# Nanobody variants against adenylate kinase isoenzyme 6 homolog

Target, adenylate kinase isoenzyme 6 homolog from Pterygota: MCVTKTLAVKSRKETRSNSTKMPVTAVSRTKPNILITGTPGTGKSSLCKQLAEKTGYEWLEVSKLAKDWECISDYDEEYDTSVLDEDKLLDTMEPIMANGGKIVDYHGCDFFPERWFNIVFVLRTDNTILYDRLSERGYTGKKLSDNVECEIFQTLLEEAKSSYDEDIVHELQSSTLAEAASNLERIVSWTDQWTKDNTS

Starting nanobody, numbered sequentially along the chain: EVKLVESGGGLVQPGGSLRLSCAASGFNISGNHMGWYRQTPGKQRDLVADITHGGPTLYGDSVKGRFTISRDNTKNTVYLQMNSLKPEDTAVYYCARLEKHTTDPSFYWGQGTQVTVSS

Predicted structure:
Amino acid sequence: MCVTKTLAVKSRKETRSNSTKMPVTAVSRTKPNILITGTPGTGKSSLCKQLAEKTGYEWLEVSKLAKDWECISDYDEEYDTSVLDEDKLLDTMEPIMANGGKIVDYHGCDFFPERWFNIVFVLRTDNTILYDRLSERGYTGKKLSDNVECEIFQTLLEEAKSSYDEDIVHELQSSTLAEAASNLERIVSWTDQWTKDNTS
Amino acid sequence: EVKLVESGGGLVQPGGSLRLSCAASGFNISGNHMGWYRQTPGKQRDLVADITHGGPTLYGDSVKGRFTISRDNTKNTVYLQMNSLKPEDTAVYYCARLEKHTTDPSFYWGQGTQVTVSS
């Protein structure tokens, strides 16, 4: 059921444009859309904030926006977490993503339409460093262990590889400040080159 | 309401085979990230195998070529076929769902099933 819903949403959105699906060979956007994903604590928010400042692109922090846009369908008391209303979230994001120049920040990626993104980055952090960061943020008990195990098991990296063309998925090490700074420079450089390649 | 029930564990001789089952209720496995994990006393839980909507994605190094994860969406059940079992495969095996369609990722664990490989 959930796989069918995910596939139907992706397939429906890709075929809605006309009666015969045609490959889009020319980019309709003049600025790329970027997905930054990875386990909580890998530095997604810090990277996305700096990237938005340098590029002028709009940072879409999905966990925050889901609350702000009231795209929460339920609260799971056992796990102390809010359940997304995916359909409402995707419908709200669709017109925003069409404009390009968006930096989407979320720990999951399998329900976003593949056509939204020109590139996907998966942030990775050494498990000891991640543990320390999450502990310092006040994570304890099950929340701490779930997040650290998510990273140890490479869960979100494998989800990205299975959800997107492997040619657009890039793994970035994000354990140190030097790595984070290098990642920022590499992504800014990529956006500059992409824009040159896709505009006259 | 989300429930995962493992079965199929037991005692088996080295070189033998077992098939573990994880029956899910309260959600559909077809759109979810599911996996098998194992734990021996005093040690951290290890990844055994992962499966997503696109099929199997990852196996632990020590089980590659011997174990196969699969699912049957009509029965809402995830399986782990374990062949060529070794004493070091002795552990409690857990089925889990990784929920990411929430504001925080969460693992939903089953109760576990004991697998013992011993002569």

All structures and binding outcomes here were computed, not measured, and are therefore predictions.

## Mutant 1

Here S to A at position 30 and F to N at 107 lowered predicted binding relative to the starting nanobody, our first reference. In CDR3, F107 had lain against target D146, E149, C150 and F153, whereas S30 only grazed target C2. The mutant could not be placed reliably, but losing the aromatic ring seemed the likelier cost.

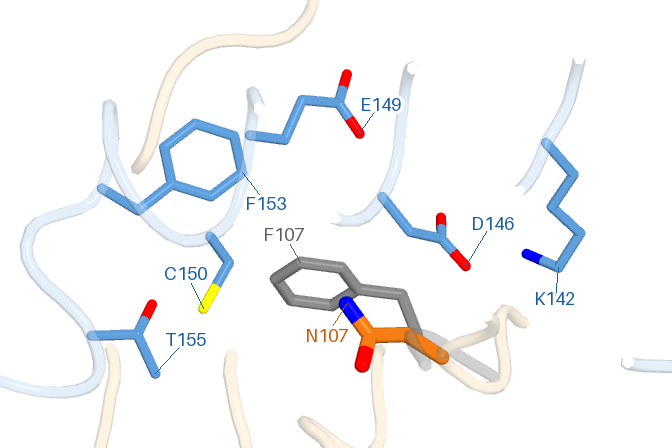
F to N at 107, overlaid on the reference pose near target D146, C150 and F153, with the old side chain gray, the new one orange and target residues blue. Only one of the repeated predictions is pictured each time, with dashes for its possible hydrogen bonds; the discussion ignores those that don't recur across predictions.

## Mutant 2

This mutant combined G to N at position 31, K to F at 100, T to G at 102 and F to E at 107, and its predicted binding was weaker than the reference's. No convincing complex emerged. Phenylalanine could not keep K100's salt bridge to target E159, and glutamate at 107 would have faced the acidic target D146 and E149. Either could have hurt.

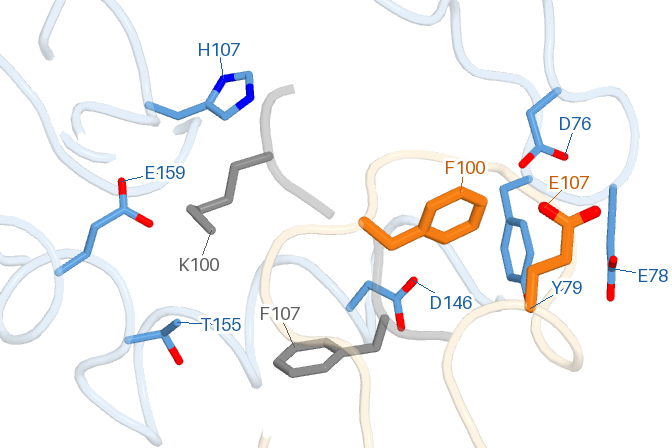
K to F at 100 and F to E at 107, on the reference pose near target H107, D146 and E159.

## Mutant 3

With K to D at position 100 and T to S at 102, the modelled nanobody seemed to bind less strongly. Its placement was uncertain, but aspartate would probably have repelled target E159. Serine also lacked the methyl group of T102, a residue that had rested against target T81 and S82.

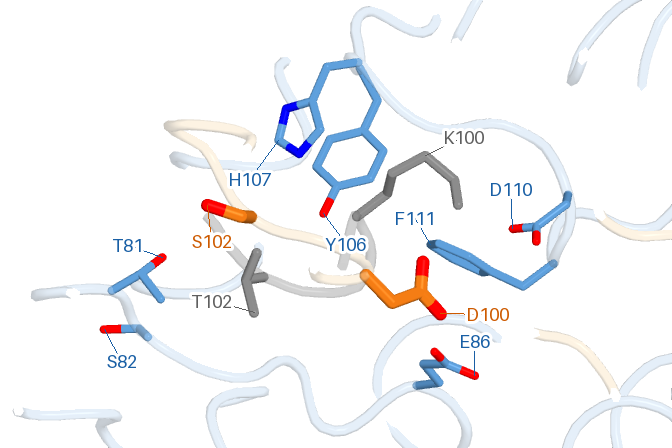
K to D at 100 and T to S at 102, on the reference pose near target T81, S82 and D110.

## Mutant 4

Applied together, S to P at position 30, T to P at 57, L to F at 98 and F to Q at 107 were predicted to impair binding. L98 had touched target T155, while T57 had no consistent partner. Without a trustworthy pose, I could not distinguish proline strain from crowding at 98 or the missing ring at 107.

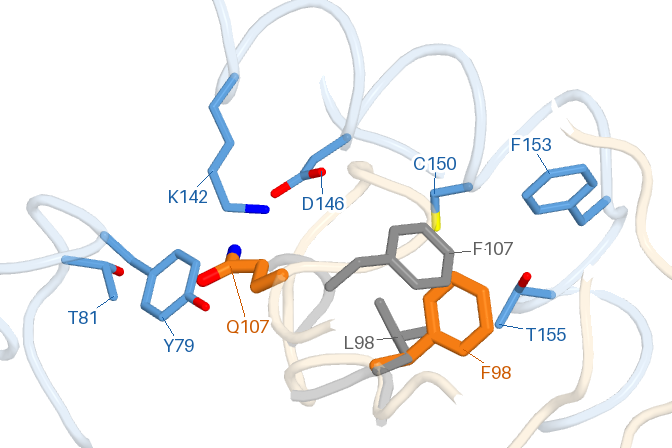
F to Q at 107 and L to F at 98, on the reference pose near target C150, F153 and T155.

## Mutant 5

Here G to S at position 31, L to Y at 98, H to G at 101 and F to E at 107 reduced predicted binding and left the pose unresolved. H101 had hydrogen-bonded to target E86 and leaned on target F111. Glycine offered no side chain there and may have loosened CDR3, though the acid at 107 was equally suspect.

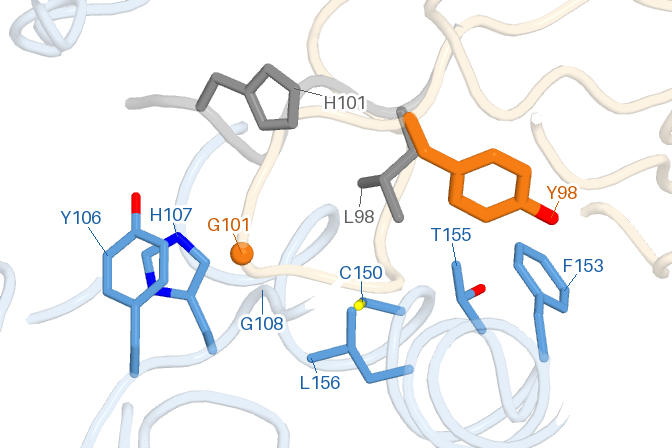
H to G at 101 and L to Y at 98, on the reference pose near target H107, F153 and T155.

## Mutant 6

For S to W at position 30 with N to F at 32, computed binding fell below the reference's. Both original CDR1 residues had merely brushed target C2, and the mutant had no dependable pose, so the contacts did not explain the loss.

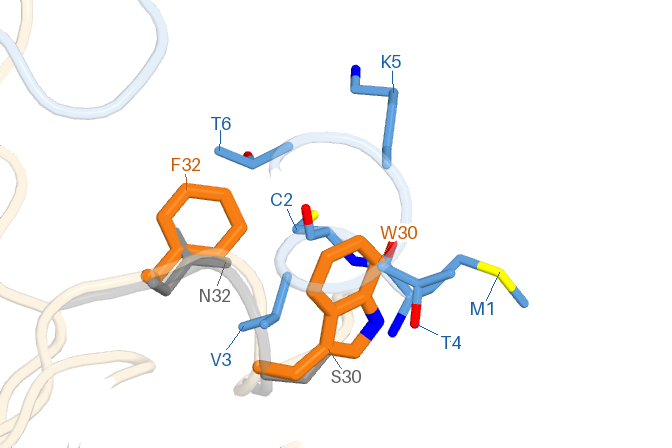
S to W at 30 and N to F at 32, on the reference pose near target M1 through T6.

## Mutant 7

The mutant with N to V at position 28, H to W at 33, T to R at 57 and F to I at 107 appeared to bind less strongly in the prediction, with uncertain geometry. Of the replaced residues, only F107 had made substantial contacts. Branched isoleucine may have matched target F153 less well than a flat ring, although the other substitutions could have contributed.

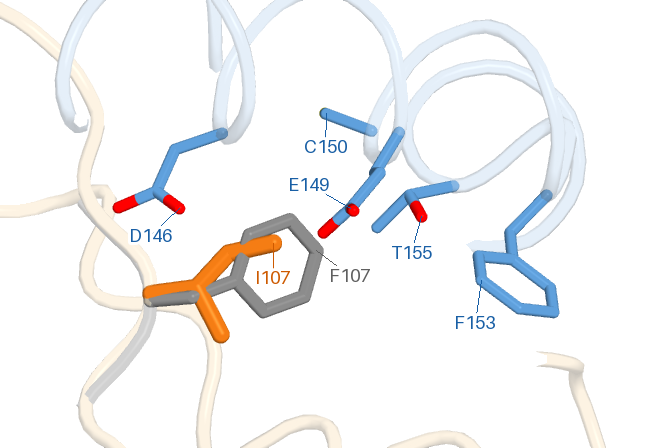
F to I at 107, near target E149, C150 and F153.

## Mutant 8

Introducing D to L at position 50, L to F at 58, D to R at 104 and S to F at 106 was predicted to harm binding, and no clear docking resulted. L58 had contacted target E158, and S106 target Y79. My main suspect was the charge reversal at 104, which removed the acidic partner of target K143.

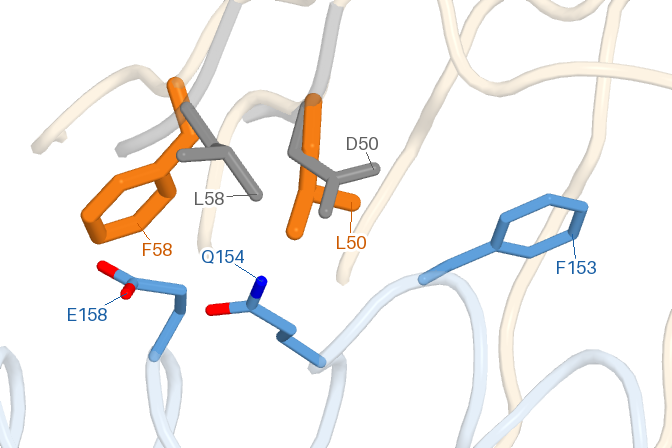
L to F at 58 and D to L at 50, on the reference pose near target F153, Q154 and E158.

## Mutant 9

Here S to N at position 30, K to E at 100, D to F at 104 and Y to N at 108 lowered predicted binding. The pose was indeterminate, plausibly because the salt bridges to target E159 and K143 were both forfeited. Gone too was Y108, which had hydrogen-bonded to target D76 and lain against target Y79.

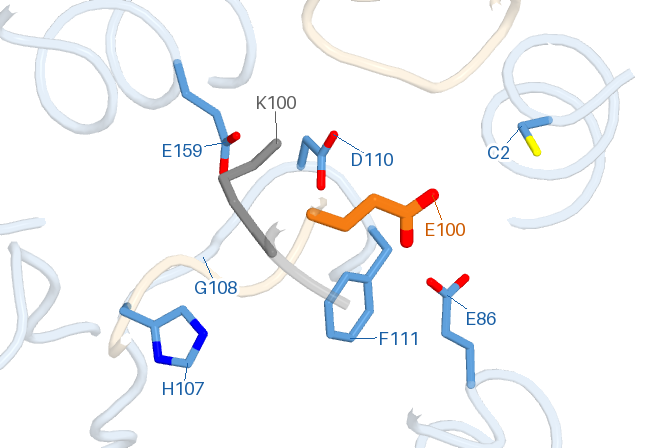
K to E at 100, on the reference pose near target E86, D110 and E159.

## Mutant 10

This mutant paired T to F at position 102 with F to M at 107, and its expected binding was weaker than the reference's. A ring may have been too bulky beside target T81 and S82, and flexible methionine a poor substitute against target F153. There was no credible pose to check either idea.

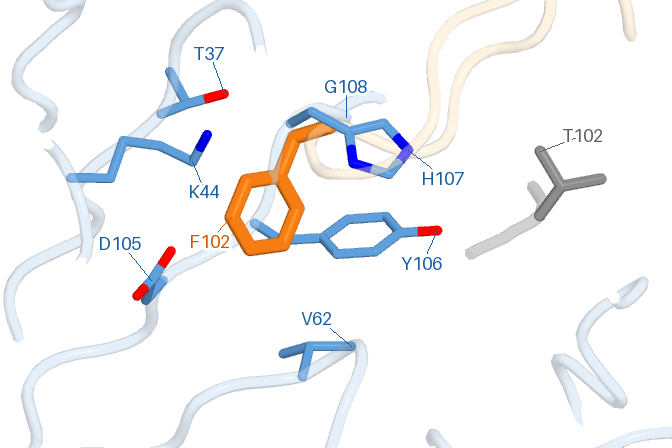
T to F at 102, on the reference pose near target V62, Y106 and H107.

## Mutant 11

With N to T at position 28, H to R at 53, P to S at 56 and S to T at 106, the modelled nanobody seemed to bind far more strongly. It became the reference, carrying all four substitutions forward.

In CDR2, H53 had simply rested against target D110, whereas R53 formed salt bridges with both target E86 and D110. A long, positive side chain suited that acidic pair and was my best explanation, though it was never tested alone. T106 kept the contact with target Y79, S56 skimmed target E158 and S162, and T28 had no regular partner. Nearby, binder T52 and the L58 backbone gained contacts with target E158, although binder D50 also came close to that like charge.

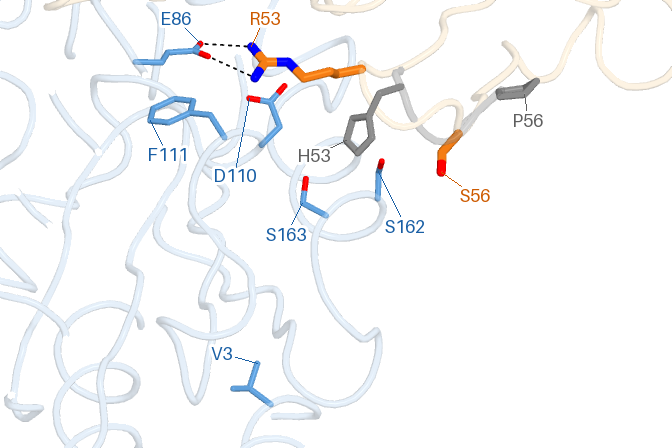
H to R at 53 and P to S at 56, near target E86, D110 and S162.

## Mutant 12

Applied to this reference, R to Y at position 53 and H to Y at 101 were predicted to be severely detrimental, leaving no reliable pose. Tyrosine could not replace R53's salt bridges. H101 had by now shifted to sit among target D76, Y79, T81 and V83, hydrogen-bonding to D76, and a larger ring may not have fitted.

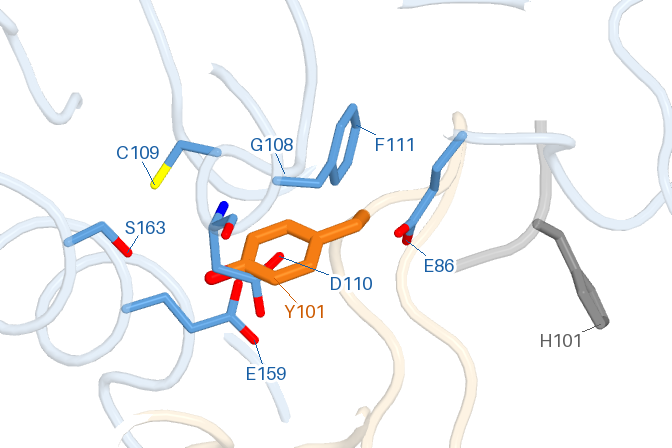
H to Y at 101, on the reference pose near target E86, D110 and F111.

## Mutant 13

Here D to A at position 50 and H to M at 101 sharply lowered predicted binding. Alanine should have eased repulsion from target E158, so I suspected the loss of histidine's compact, polar ring. With the complex poorly defined, however, a structural role for D50 remained possible.

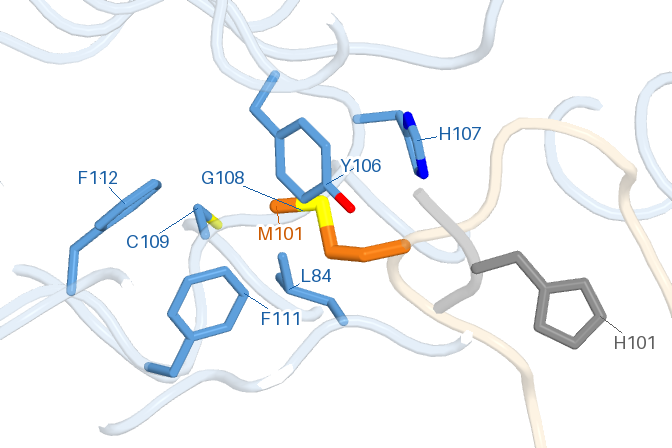
H to M at 101, on the reference pose near target L84, Y106 and H107.

## Mutant 14

For N to K at position 32 with L to Q at 58, predicted binding was stronger than the reference's, and both were carried into the new reference. Position 32 made no lasting contact before or after. Q58 still lay against target E158 but lacked L58's backbone hydrogen bond.

Binder D50 no longer sat close to target E158, while binder K100 lost its contact with target G108 and binder H101 its hydrogen bond to target D76. Less repulsion and extra positive charge may have suited this acidic site, but the contacts did not fully explain the gain.

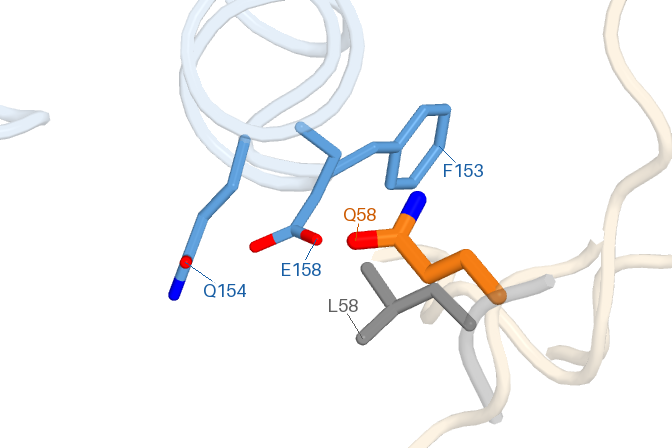
L to Q at 58, near target F153, Q154 and E158.

## Mutant 15

With H to Q at position 101 and F to V at 107, modelled binding appeared far weaker. V107 still touched target D146 but lost the ring's contacts with target E149, C150 and F153. Q101 left the strand at target T81 to V83 for target L84 and E86, roughly where H101 had sat in the starting design. Binder T102 also lost its backbone pairing with target S82, suggesting that the loop had slipped.

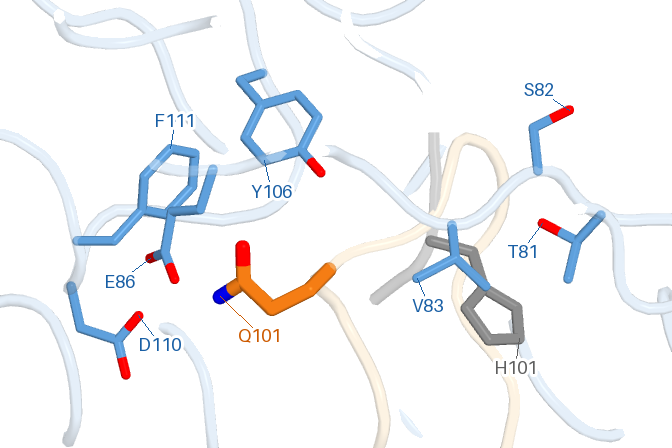
H to Q at 101, near target T81, S82, V83 and E86.

## Mutant 16

Together, K to Y at position 100 and H to G at 101 were predicted to weaken binding greatly. K100 had formed salt bridges with target D110 and E159, whereas Y100 only touched and hydrogen-bonded to E159. G101 kept the backbone hydrogen bonds to target Y106 and H107 but lost the packing along target T81 to V83. The pose shifted, perhaps reflecting both losses.

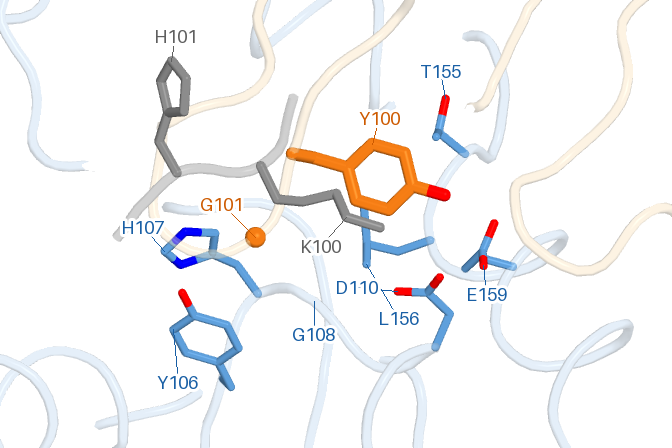
K to Y at 100 and H to G at 101, near target Y106, H107, D110 and E159.

## What the predictions favored

Mutant 14 ranked best, with predicted binding far above the start's and with T28, K32, R53, S56, Q58 and T106 as its substituted residues.

Its sequence was: EVKLVESGGGLVQPGGSLRLSCAASGFTISGKHMGWYRQTPGKQRDLVADITRGGSTQYGDSVKGRFTISRDNTKNTVYLQMNSLKPEDTAVYYCARLEKHTTDPTFYWGQGTQVTVSS

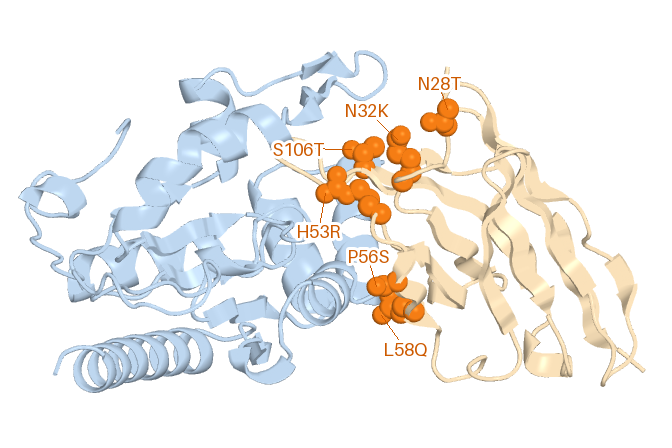
The whole final complex, with the target pale blue, the binder pale orange and side chains that differ from the start as orange spheres.

The predictions favored complementary charges: binder R53 against target E86 and D110, binder K100 against target D110 and E159, and binder D104 against target K143. Framework R45 added a salt bridge to target E149.

They also favored a closely fitted CDR3, with histidine at 101 and threonine at 102 along the target strand around S82, and P105 against target P40, N147 and C150. Binder T106 and Y108 met target Y79, with Y108 also hydrogen-bonding to target D76. An aromatic F107 joined framework Y37, L47 and W109 around target F153, while neutral, polar Q58 lay beside target E158.

The predictions argued against removing or reversing the charges at binder positions 53, 100 and 104, replacing H101, T102 or F107, and putting bulky aromatics at both 30 and 32. Because every mutant carried several substitutions, each single-position preference remained an inference.